Nanobody mutations against the ribonuclease P protein of Rhodothermus marinus

The target was the protein component of Rhodothermus marinus ribonuclease P, the enzyme that trims the 5′ ends of precursor tRNAs. The site comprised a β-strand near the start of the chain shown and a helix near its end. No experimental measurements were involved: all structures and effects on binding were computational predictions.

Target sequence: MRLLYRVVPRSEVGADVPVQVGFSAGRQARRAVVRNRIRRLLRETYRLHQHPLVELFRNRPDTLTLMILYRADPAVARECIRRDLPEALRRLTEQLKNTLLEG

Starting nanobody: DVQLQESGGGLVQAGGSLRLSCAASGSILSLNITGWWRQAPGKEREFVARILDGKSTYLADSVKGRFTISIDSAENTLALQMNRLKPEDTAVYYCFALDQGSYWGQGTQVTVSS

Predicted structure:
Amino acid sequence: MRLLYRVVPRSEVGADVPVQVGFSAGRQARRAVVRNRIRRLLRETYRLHQHPLVELFRNRPDTLTLMILYRADPAVARECIRRDLPEALRRLTEQLKNTLLEG
Amino acid sequence: DVQLQESGGGLVQAGGSLRLSCAASGSILSLNITGWWRQAPGKEREFVARILDGKSTYLADSVKGRFTISIDSAENTLALQMNRLKPEDTAVYYCFALDQGSYWGQGTQVTVSS
């Protein structure tokens, strides 16, 4: 699992949203149906766990641009994403909370 | 991996000024966010100021109007100009950067005497 992110002024983003998120499957997912399944798994898992991160940026003048990548074996994607993405989001939220906002 | 090193701390009289600098191992202008936090004895770390994308500055209310944050691109340093210092500004000041991770300097002591 890899999270790539950048904090950007809302004026530089086409939508006025706290978090602008994208989802990517790695090169090991060679068929489109497999890539689409992985993206759906990422999006569904993100949506269930997004709230703390979205709240962190809701009243800020900036947007978190976030890309969530699954680059490992497609055969274990469901297990790995469901296990690892929630914890990665929690860690990112804590890191940003401790460096961007009043503690 | 970003390495950060603060300098410019010291002892100064209330009402005085001090300039902190933070050197970075890579291009400081390329970093997403750079800034300063401080920690007084017995207190939690407190946000001071940051620069977003080398352009947009934000300062905590407690230092607004007294402190200025800037980047010196020629020297590749982040600076904190601190004016009209008060005893309550006494703290260890930490440089930080956010760019695909959080990076912190070791801190520099600022002591403001009355």

Residues were numbered sequentially along each chain, without an antibody scheme. In the starting model, the binder's Asn32 in CDR1 and Gln100 and Gly101 in CDR3 hydrogen-bonded to the target strand, while its Asp53 and Asp99 formed salt bridges with target Arg6. Binder Ile33 and Leu98 touched both strand and helix, and framework residues Trp37 and Phe96 rested on target Thr99. Each mutant was made from the running best, initially this design, and compared with it.

The first mutant combined Leu31→Ala and Ile33→Thr in CDR1 and was predicted to bind far more weakly. Ile33 had packed against target Val7 and Leu100, whereas Leu31 had only grazed target Arg6. The mutant could not be placed reliably on the target. Putting a small polar residue between two hydrophobic partners was a plausible cost, although the two mutations' effects could not be separated.

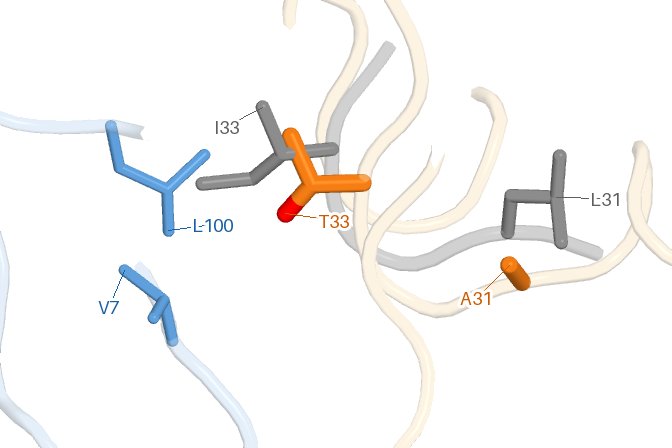
Binder Leu31→Ala and Ile33→Thr near target Val7 and Leu100, with old side chains in gray, new ones in orange and target residues in blue. In every panel, a dashed line is a polar contact in that particular model; only those that persist from model to model count as bonds in the text.

With Leu31→Arg and Asn32→Ala, predicted affinity decreased sharply. Asn32 had lain against target Arg6 and Val7 and hydrogen-bonded to the Val7 backbone. No dependable complex emerged, but an alanine side chain could not have made that bond, and the new arginine may have repelled target Arg6.

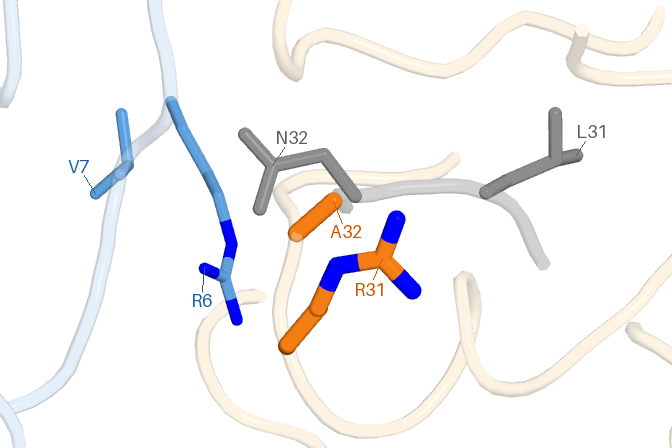
Binder Leu31→Arg and Asn32→Ala beside target Arg6 and Val7.

The CDR3 pair Leu98→Tyr and Asp99→Trp scored far below the running best. Leu98 had nestled against target Tyr5, Leu96 and Leu100, and Asp99 had paired with target Arg6. The mutant's position was uncertain. It had lost a complementary charge, and two large rings may have crowded the interface.

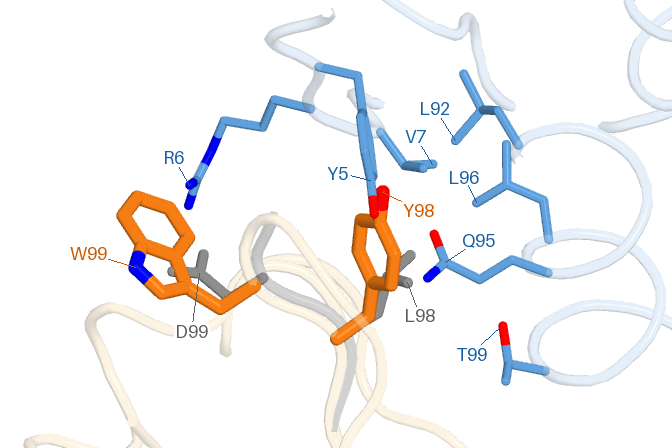
Binder Leu98→Tyr and Asp99→Trp, overlaid on the earlier design's pose, with target residues including Tyr5, Arg6 and Leu96.

Asn32→Gln alone was expected to hurt binding greatly. It kept the amide and added just one methylene, yet the model no longer settled on a binding arrangement. The hydrogen bond to the backbone of target Val7 probably depended on asparagine's shorter reach.

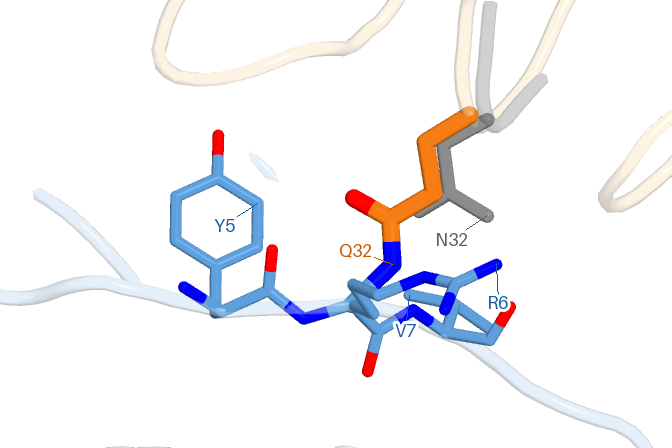
Binder Asn32→Gln with target Tyr5, Arg6 and Val7.

The Leu31→Glu mutant was predicted to bind much worse. An acid near target Arg6 might have offered a salt bridge, but no trustworthy placement was found. Leucine's marginal contact did not explain so large a loss; it may instead have supported the shape of CDR1.

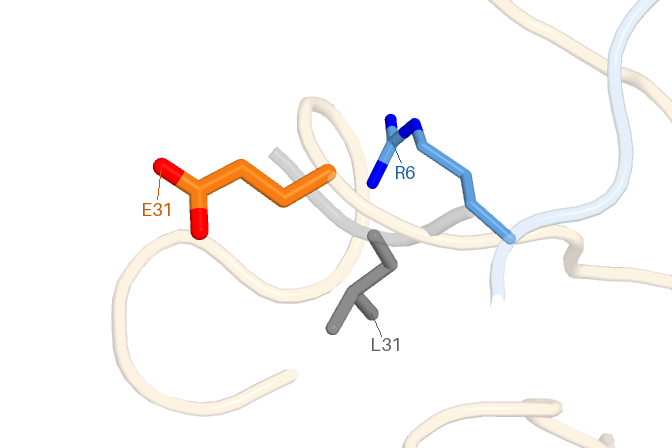
Binder Leu31→Glu, overlaid on the earlier design's pose, near target Arg6.

In CDR3, Gln100→Ile caused a large decrease in predicted affinity. The glutamine had packed against target Leu4 and Tyr5 and hydrogen-bonded to the Tyr5 backbone. The new contacts could not be established, but isoleucine's branched hydrocarbon side chain had no way to replace that bond, a likely reason for the loss.

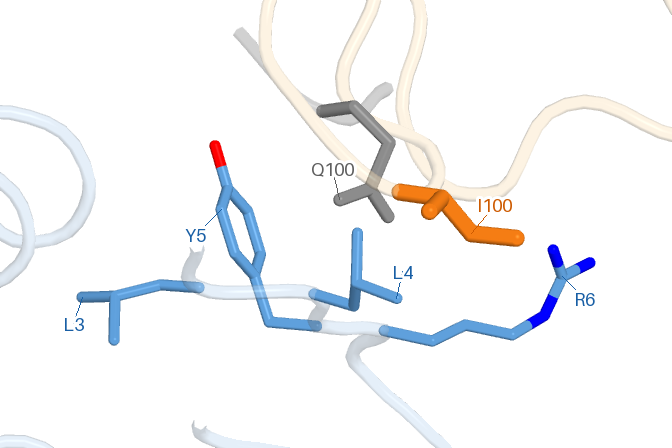
Binder Gln100→Ile along target Leu3, Leu4, Tyr5 and Arg6.

Asn32→Met scored far below the running best, which was still the starting design. The model gave no reliable complex. Methionine could in principle have packed against target Arg6 and Val7, but it was longer than asparagine and lacked the amide, suggesting that packing alone was insufficient here.

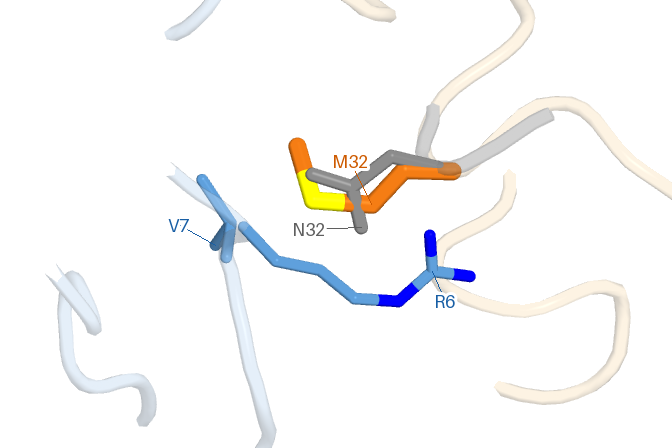
Binder Asn32→Met, overlaid on the earlier design's pose, with target Arg6 and Val7.

The CDR3 mutant Asp99→Glu was predicted to bind more tightly and became the running best. Glutamate retained the salt bridge with target Arg6, and binder Leu52 gained a contact with target Val8. The longer acid may have reached the arginine more comfortably, letting the neighbouring loops settle against the strand.

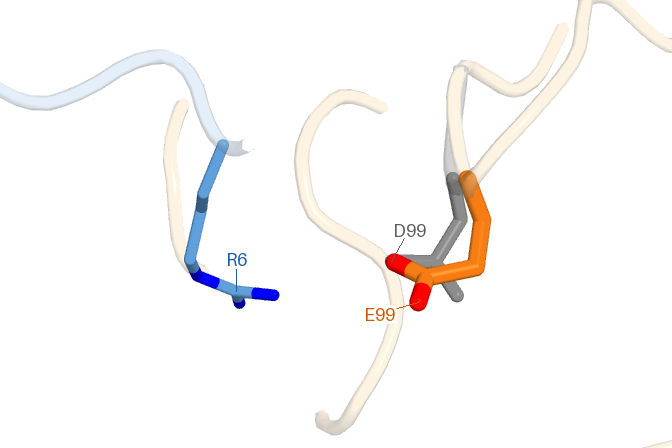
Binder Asp99→Glu beside target Arg6.

Ser102→His, also in CDR3, was expected to hurt and was not kept. Serine had touched target Gln95. Histidine packed against target Gln95 and Thr99 and hydrogen-bonded to both, in the case of Gln95 to its backbone. Elsewhere, the backbone of binder Ser30 gained a bond to target Arg6, but binder Trp37 lost contact with target Thr99, as did binder Leu52 with target Val8. The ring's local gains may have come at the expense of the wider fit.

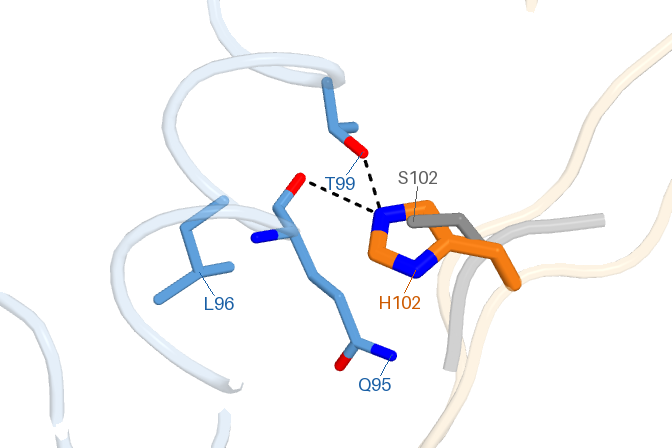
Binder Ser102→His with target Gln95, Leu96 and Thr99.

When Ser56→Tyr in CDR2 was combined with Gln100→Asn in CDR3, predicted affinity increased, and both were carried forward. Ser56 had made no consistent contact, whereas tyrosine lay against target Pro9 and hydrogen-bonded to target Glu12, partners suited to its ring and hydroxyl. Asn100 preserved the contact with target Leu4 and the bond to the backbone of target Tyr5. The backbone of binder Ser30 bonded to target Arg6, while binder Leu52 lost target Val8. The tyrosine offered an appealing explanation, but neither mutation was tested alone.

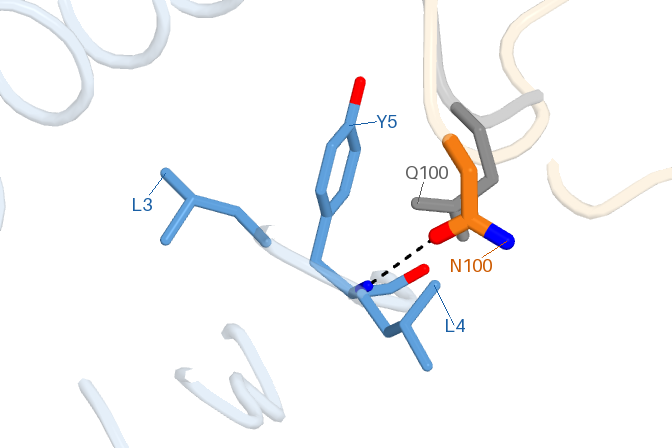
Binder Gln100→Asn along target Leu3, Leu4 and Tyr5.

A mutant carrying Tyr56→Gln and Ser102→Asp was predicted to bind far worse. Gln56 scarcely reached target Pro9 and lacked the bond to target Glu12. Asp102 still touched target Gln95 but lost serine's hydrogen bond to it. Either set of losses, or both, could have been responsible.

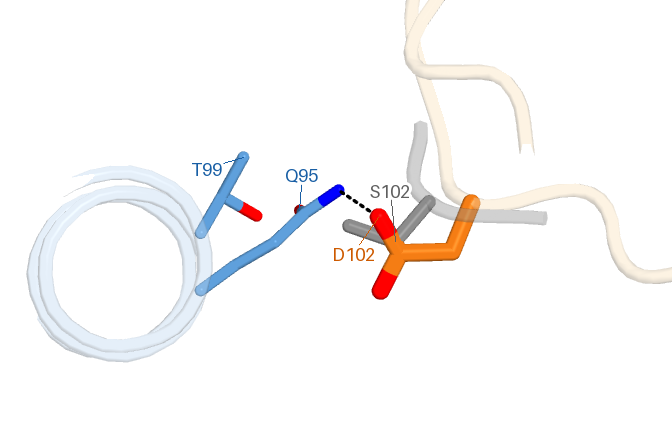
Binder Ser102→Asp near target Gln95 and Thr99.

For Gly101→Phe in CDR3, predicted affinity decreased steeply. Glycine had bonded to target Tyr5 through its own backbone, and the mutant had no well-defined position on the target. That close approach may have required the absence of a side chain, or a backbone conformation that glycine adopts most easily.

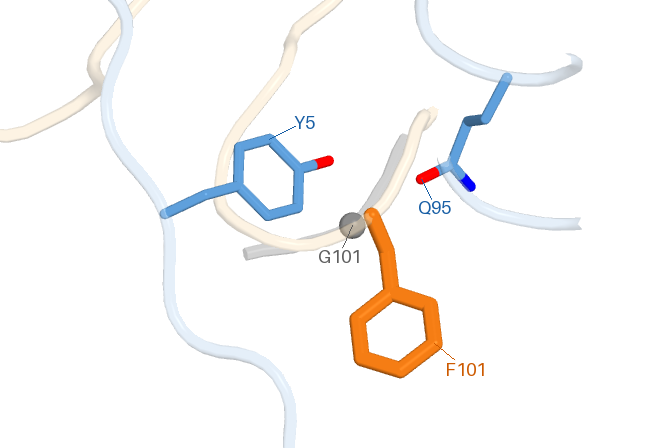
Binder Gly101→Phe with target Tyr5 and Gln95.

Ser102→Tyr was expected to hurt considerably. Serine had both touched and hydrogen-bonded to target Gln95, while tyrosine's contacts could not be assigned with confidence. Together with the histidine result, this suggested that a ring was hard to accommodate beside the target helix.

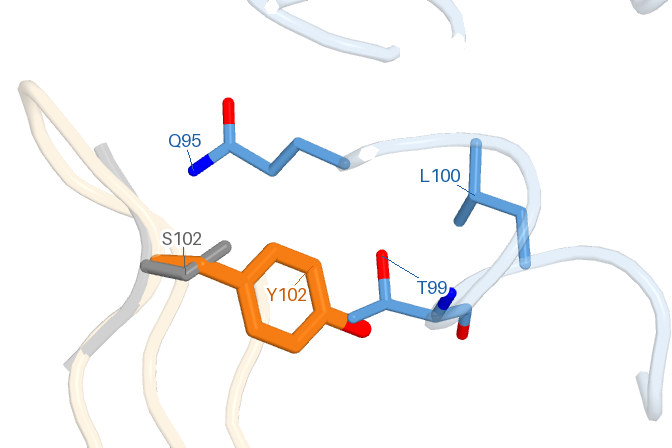
Binder Ser102→Tyr, overlaid on the earlier design's pose, with target Gln95, Thr99 and Leu100.

The Asn32→Phe mutant was predicted to bind much more weakly. Like the alanine, glutamine and methionine mutants at this position, it yielded no convincing complex. A bulky ring unable to bond to the backbone of target Val7 fitted the inference that both asparagine's size and its amide mattered.

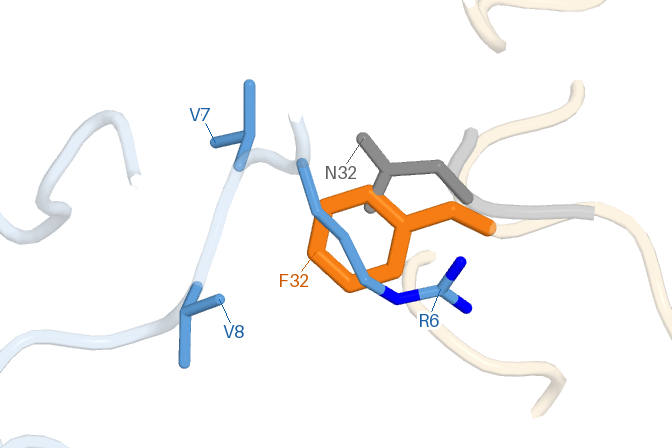
Binder Asn32→Phe, overlaid on the earlier design's pose, beside target Arg6, Val7 and Val8.

Leu98→Phe scored far below the running best. Phenylalanine kept leucine's contacts with target Tyr5 and Leu96 and added target Gln95 and Thr99. Binder Ile33 and Leu52 gained contacts with target Thr99 and Val8, respectively, and binder Asp53 was no longer near the like-charged target Glu12. However, binder Asn100 lost both its contact with target Leu4 and its bond to the backbone of target Tyr5. The larger side chain seemed to have levered part of CDR3 off the strand, a cost the extra packing did not repay.

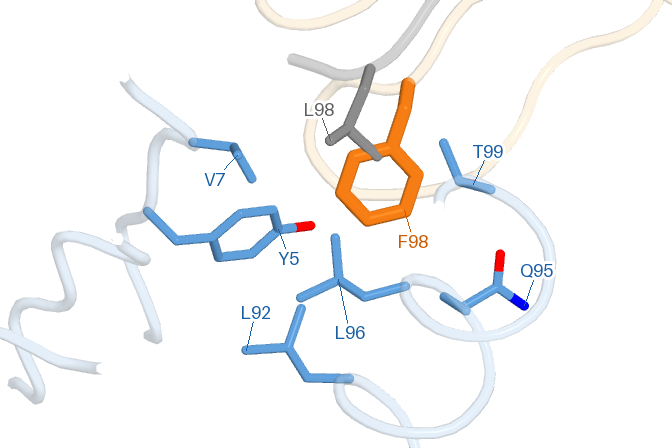
Binder Leu98→Phe among target residues including Tyr5, Gln95, Leu96 and Thr99.

Thr34→Val in CDR1 was expected to help, and it joined the running best. Neither residue made steady contact with the target. Elsewhere, binder Arg50 gained a hydrogen bond to the backbone of target Leu101, and binder Ser102 stopped packing against target Gln95 while keeping its hydrogen bond. Exchanging a hydroxyl for a methyl may have improved the nanobody's internal packing, though the contacts did not establish a cause.

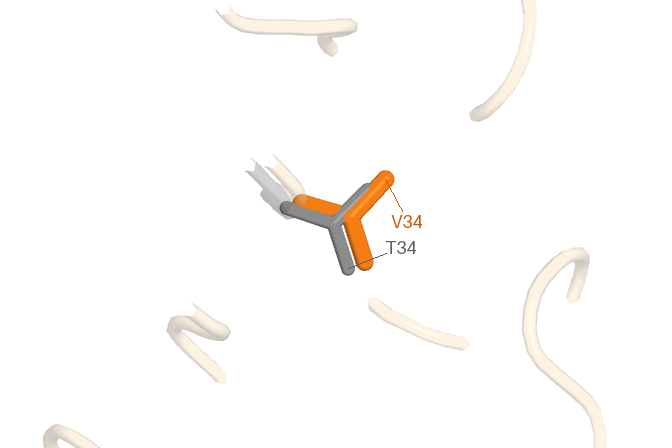
Binder Thr34→Val, with no target residue close enough to be drawn.

Together, Leu31→Trp and Ser102→Asp greatly decreased predicted affinity. Tryptophan, like leucine, only brushed target Arg6. Asp102 touched target Gln95 but hydrogen-bonded to target Thr99 instead, and binder Arg50 lost its bond to target Leu101. Both mutants containing Asp102 had thus fared badly, but each carried a second mutation, so the aspartate's share remained unknown.

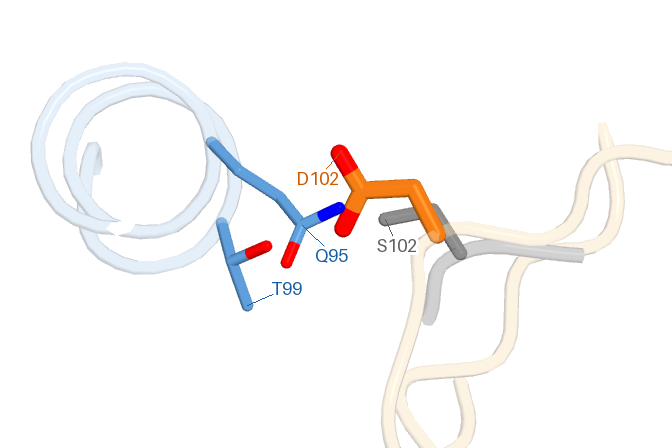
Binder Ser102→Asp with target Gln95 and Thr99.

The best design overall carried Thr34→Val, Ser56→Tyr, Asp99→Glu and Gln100→Asn. It was predicted to bind far better than the starting nanobody, with moderate confidence in the modelled interface.

Final nanobody: DVQLQESGGGLVQAGGSLRLSCAASGSILSLNIVGWWRQAPGKEREFVARILDGKYTYLADSVKGRFTISIDSAENTLALQMNRLKPEDTAVYYCFALENGSYWGQGTQVTVSS

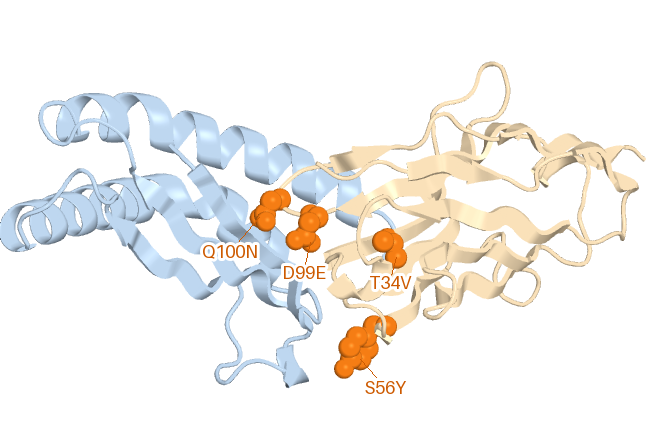
The whole final complex, with the target in pale blue, the binder in pale orange and side chains that differ from the start as orange spheres.

The predictions favored a binder that held the target strand through closely fitted hydrogen bonds: asparagine at binder position 32 for target Val7, and an amide at 100 and glycine at 101 for target Tyr5. Acids at binder positions 53 and 99 met target Arg6, with glutamate preferred to aspartate at 99. Against the helix, the favored binder used Ile33, Trp37, Phe96 and Leu98 for packing and the small, polar Ser102 for a bond to target Gln95. It also kept leucine at 31 and took valine at 34, probably for its own structure, and presented a tyrosine at 56 to target Pro9 and Glu12, although that benefit was never isolated. The predictions argued against replacing binder Leu31 or Asn32, removing the amide at 100, or putting rings at 98, 101 or 102, even where a larger side chain made more contacts.